Designing a minibinder against an AraC-type ligand-binding domain protein

The target is an AraC-type transcription regulator ligand-binding domain-containing protein from Botryosphaeriaceae, possibly one domain of it: MADAPAAHEPEFHRFEPTSDTPNSVMPVLVYRNAFSTTMPIGEVRNILHTNRWLPDPIAETNKTPLFQSTTHELHAVVRGRCQLLVGGTQYGPPPGMMIYLSAGDMVVYPAGVSHCVVNSENFEFITFRPERSNKRDNVEPRAFSPKEMKGLQKNISKVVCPKYDPLAGKEGPLVEIWRVATIQENIATSWW

The starting binder has 63 residues: DRAALEARMEPIFREIVRYRRRALRSADPERDKAVVRALLDRLFKLGARSGLWERLSAKYLGR

Here is the predicted structure of the unmutated complex.
């Protein structure tokens, strides 16, 4: 019945704080088949830039989990495929979730959510951050003291929600999903 | 589809309101808080992309 493909409706996954990773109330978003695999990289960059996601000049593959406390991140897969470990470390508790990506997919990590590439084949990706966000700080999960964890969580909560979905723009799914997640958390924390 | 989804979401909001009304008299606030978080999680999974969340949240919770 619906004629439009679901290519721009992201899958979403939420991750609770763990003992070593703050994670986020905002879900990780996975956009399957976000771009044609034959689209030139410059055109991918132009589309995302139009929606205020700015290219990061360095694309990195990290084999051990890292999260940002200062910014959200977007990774667009331009070649190959990968297996990601998201929202936790290899051993936990609880261990992170495995997410598989292939060329044409992209993933958006909210600030606080750890991620790394645990396996890959011919994998290349390009990276973006929201316009006006702070630079990446590349934090490793570890046993943070309660004071350190509260400080990370405070900084993560100050990272501005983007006004534009990377593909659909102003009224797209990221904006709605992350706004709802924020409203829900405000209800849960201010109630009692 | 939208009306059916709203009909599934509204009882969950009403249950959250019942917990809210009793919050100051709760015998086990931490358990009640966990129940409310589970109900909110059900609403998120059910309708985060529905376009209904903000209206229903305002209707039931004033937010």
């Amino acid at each position: 019945m619906a004629d439009a493909p679901a290519a721009h409706e992201p899958e979403f996954h939420r991750f609770e704080p763990t003992s070593d990773t703050p994670n986020s109330v905002m879900p990780v978003l996975v956009y399957r088949n976000a771009f044609s695999t034959t689209m030139p990289i410059g055109e991918v960059r132009n589309i995302l830039h139009t929606n205020r996601w700015l290219p990061d000049p360095i694309a990195e593959t990290n084999k051990t989990p890292l999260f940002q406390s200062t910014t959200h991140e977007l990774h667009a897969v331009v070649r190959g495929r990968c297996q990601l470990l998201v929202g936790g470390t290899q051993y936990g508790p609880p261990p992170g979730m495995m997410i598989y990506l292939s060329a044409g997919d992209m993933v958006v990590y909210p600030a606080g959510v750890s991620h790394c590439v645990v396996n890959s084949e011919n994998f290349e990706f390009i990276t973006f951050r929201p316009e006006r966000s702070n630079k990446r700080d590349n934090v490793e999960p570890r046993a943070f003291s309660p004071k350190e964890m509260k400080g990370l969580q405070k900084n993560i909560s100050k990272v501005v929600c983007p006004k534009y979905d990377p593909l659909a723009g102003k009224e797209g799914p990221l904006v709605e999903i992350w706004r709802v997640a924020t409203i829900q958390e405000n209800i849960a924390t201010s109630w009692w | 589809d939208r009306a059916a989804l709203e009909a599934r979401m509204e009882p969950i909001f009403r249950e959250i309101v019942r917990y809210r009304r009793r919050a100051l008299r709760s015998a086990d606030p931490e358990r009640d808080k966990a129940v409310v978080r589970a109900l909110l999680d059900r609403l998120f999974k059910l309708g985060a992309r529905s376009g209904l969340w903000e209206r229903l949240s305002a209707k039931y919770l004033g937010r």

The site follows a target helix from Glu176 to Thr189, with Phe12, Arg14 and Pro27 alongside and Ser190, Trp191 and Trp192 beyond its end. Binder helices 2 and 3 meet the target helix, while helix 1 and the start of helix 2 meet the tryptophans. All structures and binding effects described here are computational predictions, not measurements.

1. Is my colleague right that the binder variant Ser50Lys/Trp53Ile/Arg63Phe binds more poorly than the starting design? Result: Yes, predicted binding is far poorer. In the starting binder, Trp53 on helix 3 covers target Val180, Ile183, Gln184 and Ile187, Arg63 hydrogen-bonds to target Ser190, and Ser50 grazes target Glu176. The variant cannot be placed reliably, so the cause is unclear, and the starting design remains the current lead.

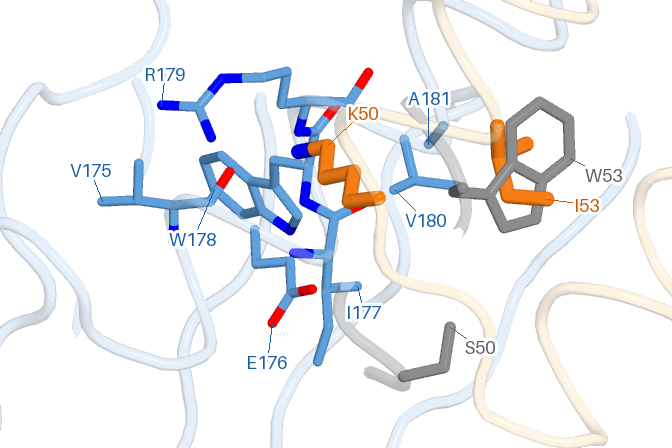
Trp53Ile/Ser50Lys is laid onto the earlier pose beside target residues Val175 to Ala181, with old side chains gray, new ones orange and the target's blue. These views use one predicted model apiece and draw its polar contacts as dashes; a bond that most other predictions lack is treated as absent in the text.

2. True or false: does Ala48Leu/Leu61Tyr change binding very little? Result: False; modelled binding deteriorates. Leu48, in the binder loop before helix 3, gains packing against target Phe12, Ile177 and Val180, and Tyr61 keeps the contact with target Ile187. Losses elsewhere, including binder Leu40's contact with that isoleucine, may outweigh the gain.

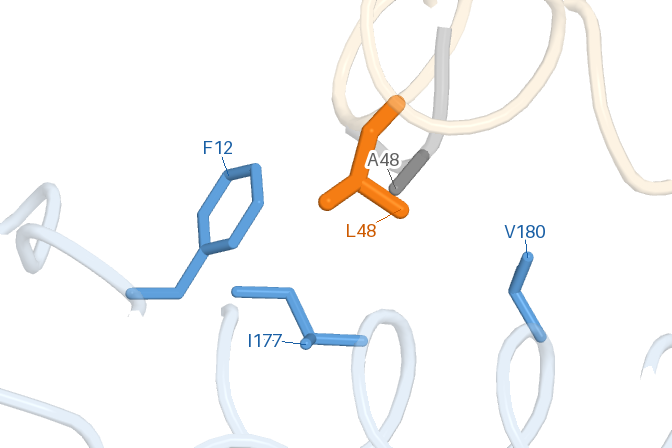
Ala48Leu is shown with target Phe12, Ile177 and Val180.

3. Could Glu6Ala/Asp41Asn weaken the interaction? Result: Unlikely; it is predicted to stay similar. On binder helix 2, Asn41 replaces a salt bridge to target Arg14 with hydrogen bonds to target Arg14 and Gln184, plausibly an even trade. Binder position 6 makes no lasting contact either way. The variant is not kept.

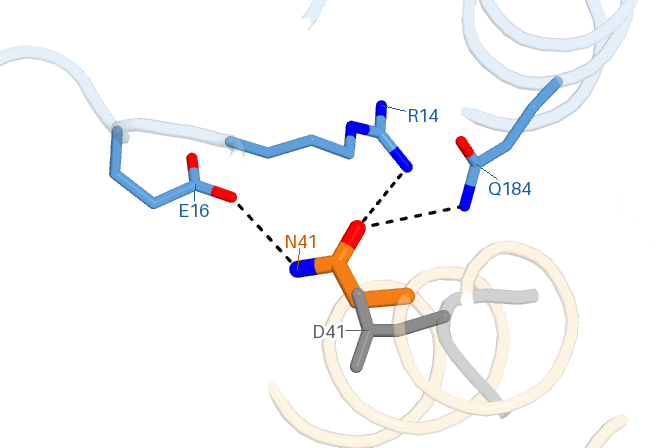
Asp41Asn is shown with target Arg14, Glu16 and Gln184.

4. How would you characterise the outcome of Ile16Phe/Phe44Leu/Leu61Ser? Result: Impaired binding is predicted. Phe44 on binder helix 2 spans target Phe12, Arg14, Pro27, Ile177, Val180 and Ala181, of which the smaller leucine retains only Phe12, Val180 and Ala181. Binder positions 16 and 61 also let go of target Trp191 and Ile187, respectively, and the pose shifts. Reduced nonpolar packing is a likely cause.

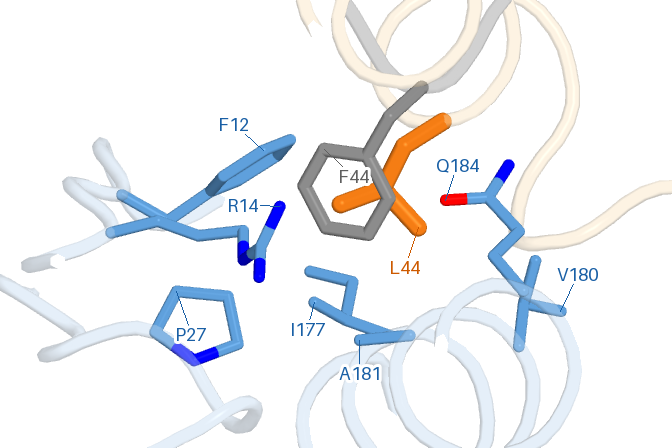
Phe44Leu is shown with target Phe12, Arg14, Pro27, Ile177, Val180 and Ala181.

5. Up, down or flat: how does Arg20Tyr/Ser50Asn/Glu54Val affect binding? Result: Down, by prediction. Binder Tyr20 adds target Trp192 to its contact with Trp191. On helix 3, however, Asn50 makes no lasting contact, and Val54 gives up both the salt bridge to target Arg179 and the packing on Ile183. The bridge from binder Arg37 to target Glu185 also goes, so the losses appear to dominate.

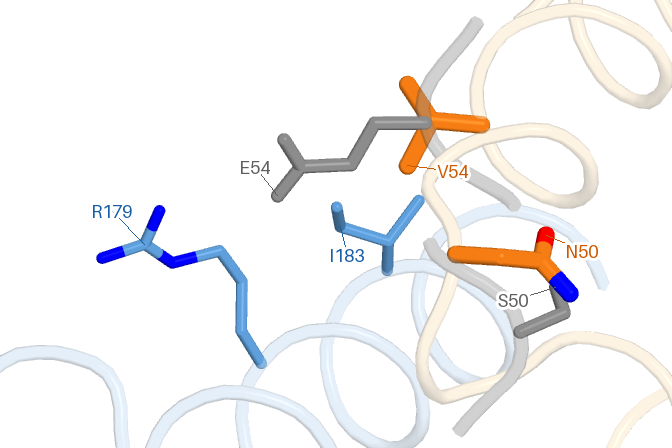
Glu54Val/Ser50Asn is shown with target Arg179 and Ile183.

6. I'm curious: does Lys33Ile/Phe44Val hold the target more firmly than the current lead? Result: No, it is expected to bind far less firmly. No dependable binding geometry emerges. Valine is probably too short to cover the patch under binder Phe44, although replacing Lys33, which lies against target Trp192, may contribute.

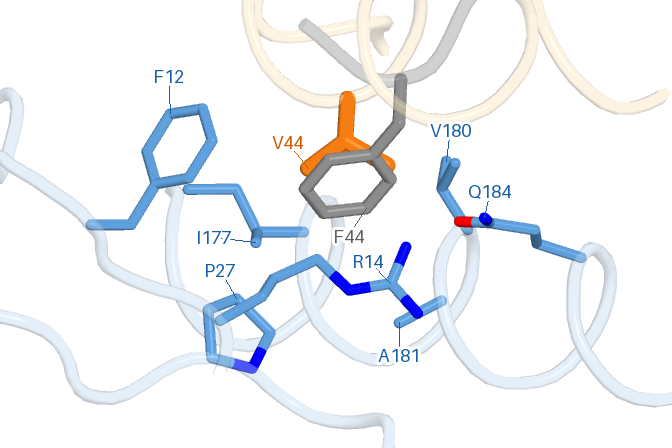
Phe44Val is shown with target Phe12, Arg14, Pro27, Ile177, Val180 and Ala181.

7. Is it true, as my colleague thinks, that Asp41Tyr/Gly51His binds more poorly? Result: Yes, the prediction agrees. Binder Tyr41 rests against target Arg14 but lacks the charge for a salt bridge, and His51 loses glycine's backbone hydrogen bond to target Glu176. Binder Trp53 and Glu54 also come away from target Ile183, suggesting that helix 3 sits less snugly.

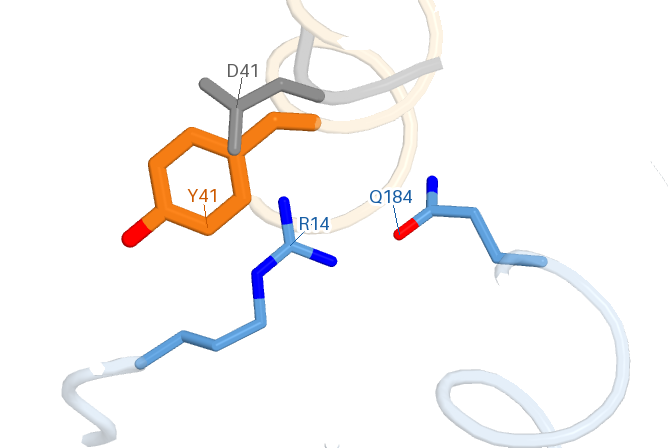
Asp41Tyr is shown with target Arg14 and Gln184.

8. True or false: does Ala48Phe/Trp53Met/Glu54Arg leave binding much as it is? Result: False; computed binding improves, and this variant becomes the current lead. Where alanine hardly reaches the target, Phe48 lies against target Phe12, Glu176, Ile177 and Val180. Binder Ser50 gains hydrogen bonds to target Glu176 and packing on Arg179. These gains seem to outweigh the smaller footprint of binder Met53 and the salt bridges lost at binder positions 49 and 54.

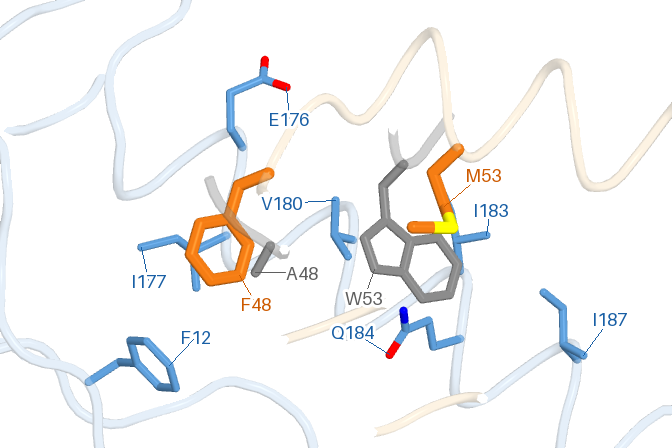
Trp53Met/Ala48Phe is shown with target Phe12, Glu176, Ile177, Val180, Ile183, Gln184 and Ile187.

9. Could Met53Gln/Ala58Arg weaken the interaction? Result: Unlikely; it is predicted to strengthen it, and both mutations are carried forward. Binder Gln53 stays on target Val180 and trades packing on Ile183 for a hydrogen bond to Gln184, a natural partner for its amide. Binder Arg58 makes no lasting contact, so the new bond is a plausible explanation, though neither mutation is tested alone.

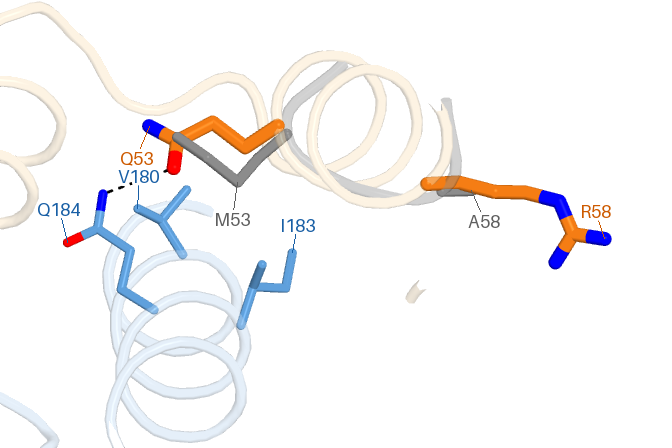
Met53Gln/Ala58Arg is shown with target Val180, Ile183 and Gln184.

10. What is the binding outcome of Val36Ala/Arg37Lys/Leu43Met? Result: Severely impaired binding is predicted. On the current lead's helix 2, Val36 rests on target Trp192, while Arg37 and Leu43 only brush the target helix. Alanine may leave the tryptophan unsupported, but without a reliable model of the complex this is a guess.

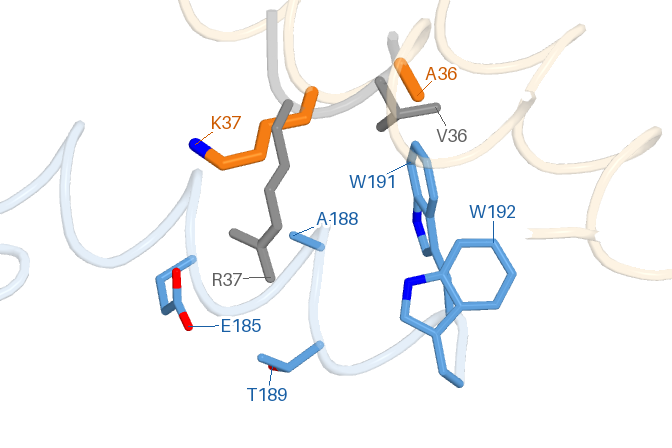
Val36Ala/Arg37Lys is shown with target Glu185, Ala188, Thr189, Trp191 and Trp192.

11. Up, down or flat: where does Phe48Ala/Gln53Phe take binding? Result: Far down, as computed. Binder Ala48 merely skims the target helix and misses target Phe12, while Phe53 exchanges the hydrogen bond to target Gln184 for packing on Ile183. Binder Ser50 also loses its bonds to target Glu176. A ring at position 53 apparently cannot make up for these losses.

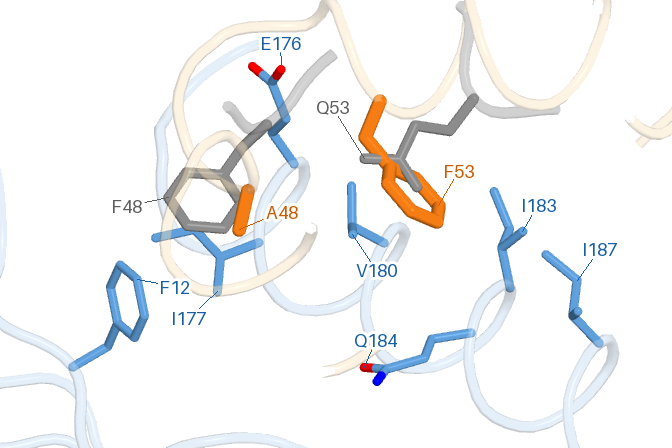
Phe48Ala/Gln53Phe is shown with target Phe12, Glu176, Ile177, Val180, Ile183 and Gln184.

12. I would appreciate your insight: does Lys33Ala/Leu43Glu/Phe48Tyr bind more firmly than the current lead? Result: No, far less firmly in the prediction. Alanine removes the long binder side chain that meets target Trp192, glutamate puts a charge near target Gln184, and tyrosine adds a hydroxyl at a largely nonpolar patch. Any of these could matter, and the variant's position on the target is too uncertain to tell.

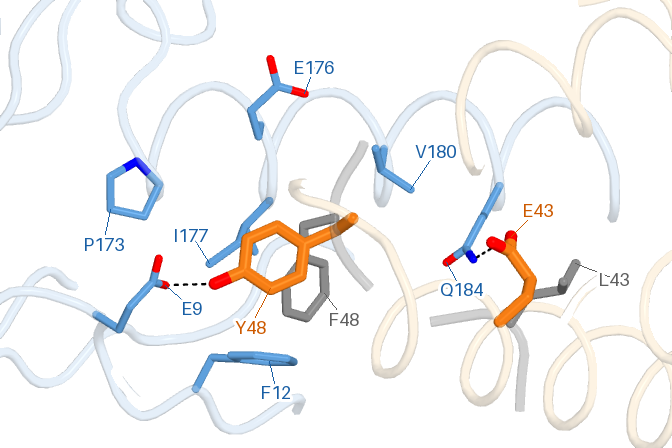
Phe48Tyr/Leu43Glu is shown with target Glu9, Phe12, Pro173, Glu176, Ile177, Val180 and Gln184.

13. My colleague expects Ile16Val/Phe44Trp/Phe48Tyr to bind more poorly; do you agree? Result: Yes, modelled binding is far poorer. Binder Ile16 has no lasting target contact in the current lead, whereas Phe44 and Phe48 share target Phe12 and Val180. Enlarging both rings may crowd that patch, though there is no trustworthy pose to confirm it.

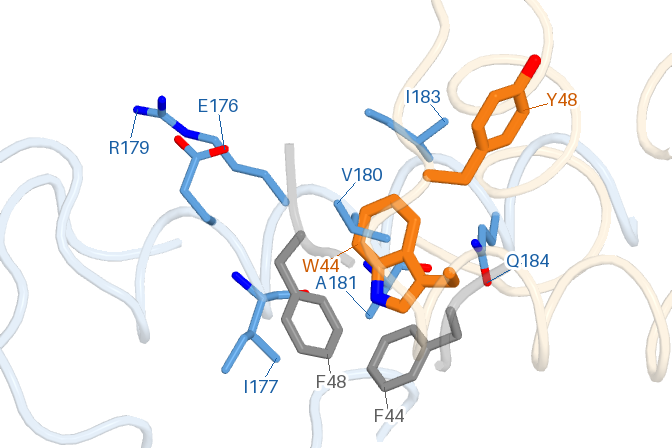
Phe44Trp/Phe48Tyr is laid onto the earlier pose beside target Glu176, Ile177, Val180, Ala181 and Gln184.

14. True or false: does Arg49His/Ser57Ala/Arg63Gln make little difference to binding? Result: False; predicted binding improves, and this variant becomes the current lead. Ala57 on binder helix 3 and the terminal Gln63 both settle against target Ile187, and Gln63 preserves the hydrogen bond to target Ser190. Binder His49, like arginine before it, only grazes the target. Better cover for the nonpolar isoleucine may explain the gain.

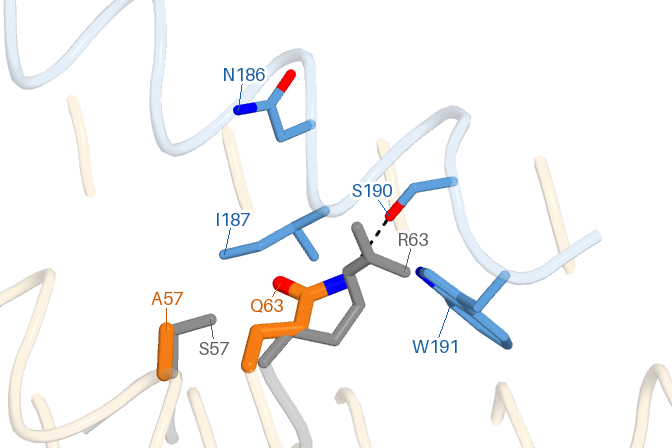
Arg63Gln/Ser57Ala is shown with target Asn186, Ile187, Ser190 and Trp191.

15. Could Phe48Ala/Gln53Met/Gln63Val weaken the interaction? Result: Yes, weaker binding is expected. Binder Ala48 still meets target Glu176 and Ile177 but loses Phe12 and Val180. The nonpolar Met53 and Val63 forfeit the binder's side-chain hydrogen bonds to target Gln184 and Ser190. Lost packing and lost polar pairing may both contribute.

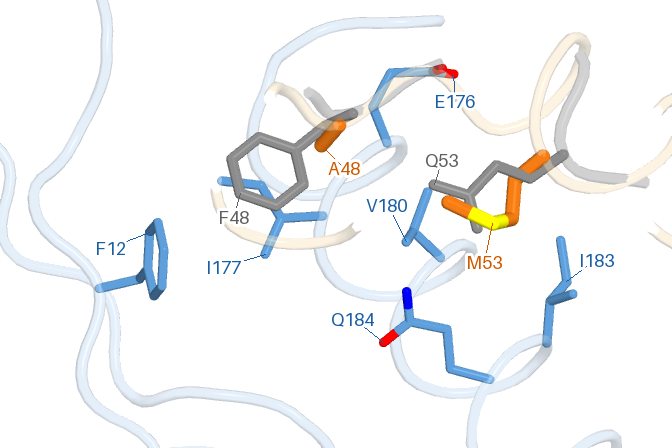
Phe48Ala/Gln53Met is shown with target Phe12, Glu176, Ile177, Val180, Ile183 and Gln184.

16. How would you characterise binding after Arg20Leu/Leu40Val? Result: It is predicted to be greatly impaired. In the current lead, Arg20 on helix 1 lies against target Trp191, and Leu40 on helix 2 nestles among target Gln184, Ile187 and Ala188. Both replacements are shorter, and valine suits helices less well, but the variant finds no convincing placement, so these reasons are tentative.

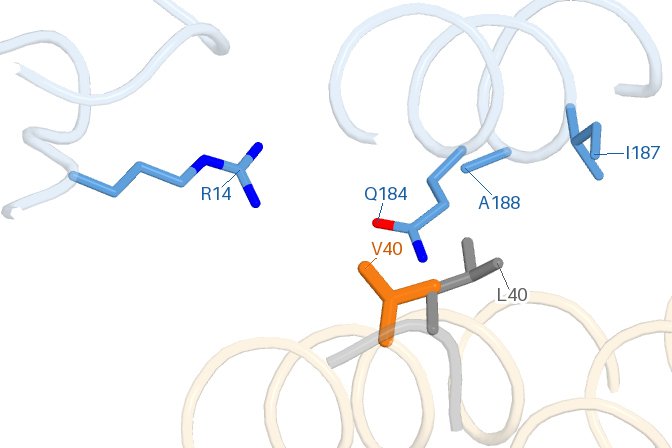
Leu40Val is shown with target Arg14, Gln184, Ile187 and Ala188.

17. Up, down or flat: what does Lys33Tyr/Leu43Thr/Phe44Gln do to binding? Result: Sharply down, as modelled. Binder Tyr33 reaches target Trp191 and Trp192, and Thr43 and Gln44 both hydrogen-bond to target Gln184. Yet the phenylalanine's packing on target Phe12, Arg14, Pro27, Val180 and Ala181 disappears, and the new contacts apparently cannot replace it.

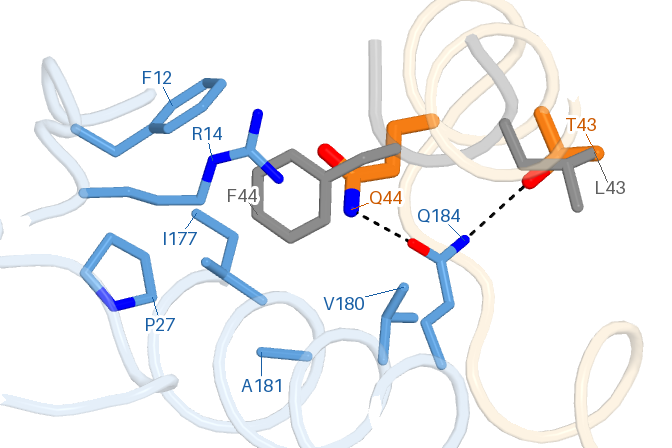
Phe44Gln/Leu43Thr is shown with target Phe12, Arg14, Pro27, Val180, Ala181 and Gln184.

The best design is variant 14, predicted to bind far better than the start. It combines Ala48Phe/Arg49His/Trp53Gln/Glu54Arg/Ser57Ala/Ala58Arg/Arg63Gln.

Its sequence is: DRAALEARMEPIFREIVRYRRRALRSADPERDKAVVRALLDRLFKLGFHSGLQRRLARKYLGQ

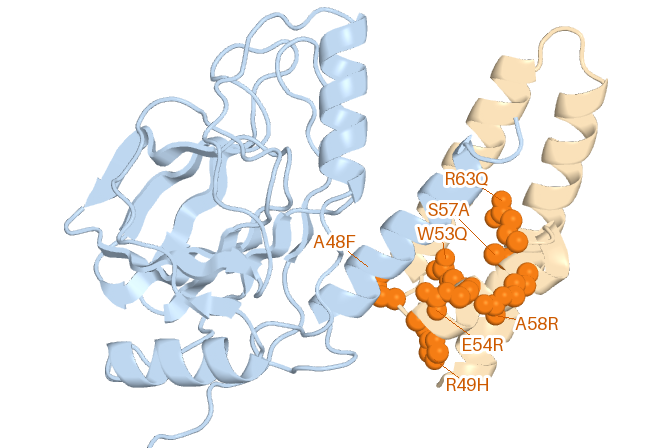
The final complex has the target in pale blue and the binder in pale orange, with side chains that differ from the start as orange spheres.

The predictions favor phenylalanines at binder positions 44 and 48, covering the patch around target Phe12 and Val180, and nonpolar Leu40, Ala57 and Leu61 around target Ile187. Binder Arg20, Ala23, Lys33 and Val36 supply aliphatic surfaces for target Trp191 and Trp192. Polar side chains are favored where they have partners: binder Ser50, Gln53 and Gln63 hydrogen-bond to target Glu176, Gln184 and Ser190, respectively, while binder Arg37 and Asp41 form salt bridges with target Glu185 and Arg14.

Because every variant combines mutations, preferences at single positions are inferences. With that caution, the predictions favor keeping Phe44 and Phe48 over smaller, larger or more polar replacements, and avoiding shorter side chains at binder positions 36 and 40 or nonpolar substitutes for Gln53 and Gln63.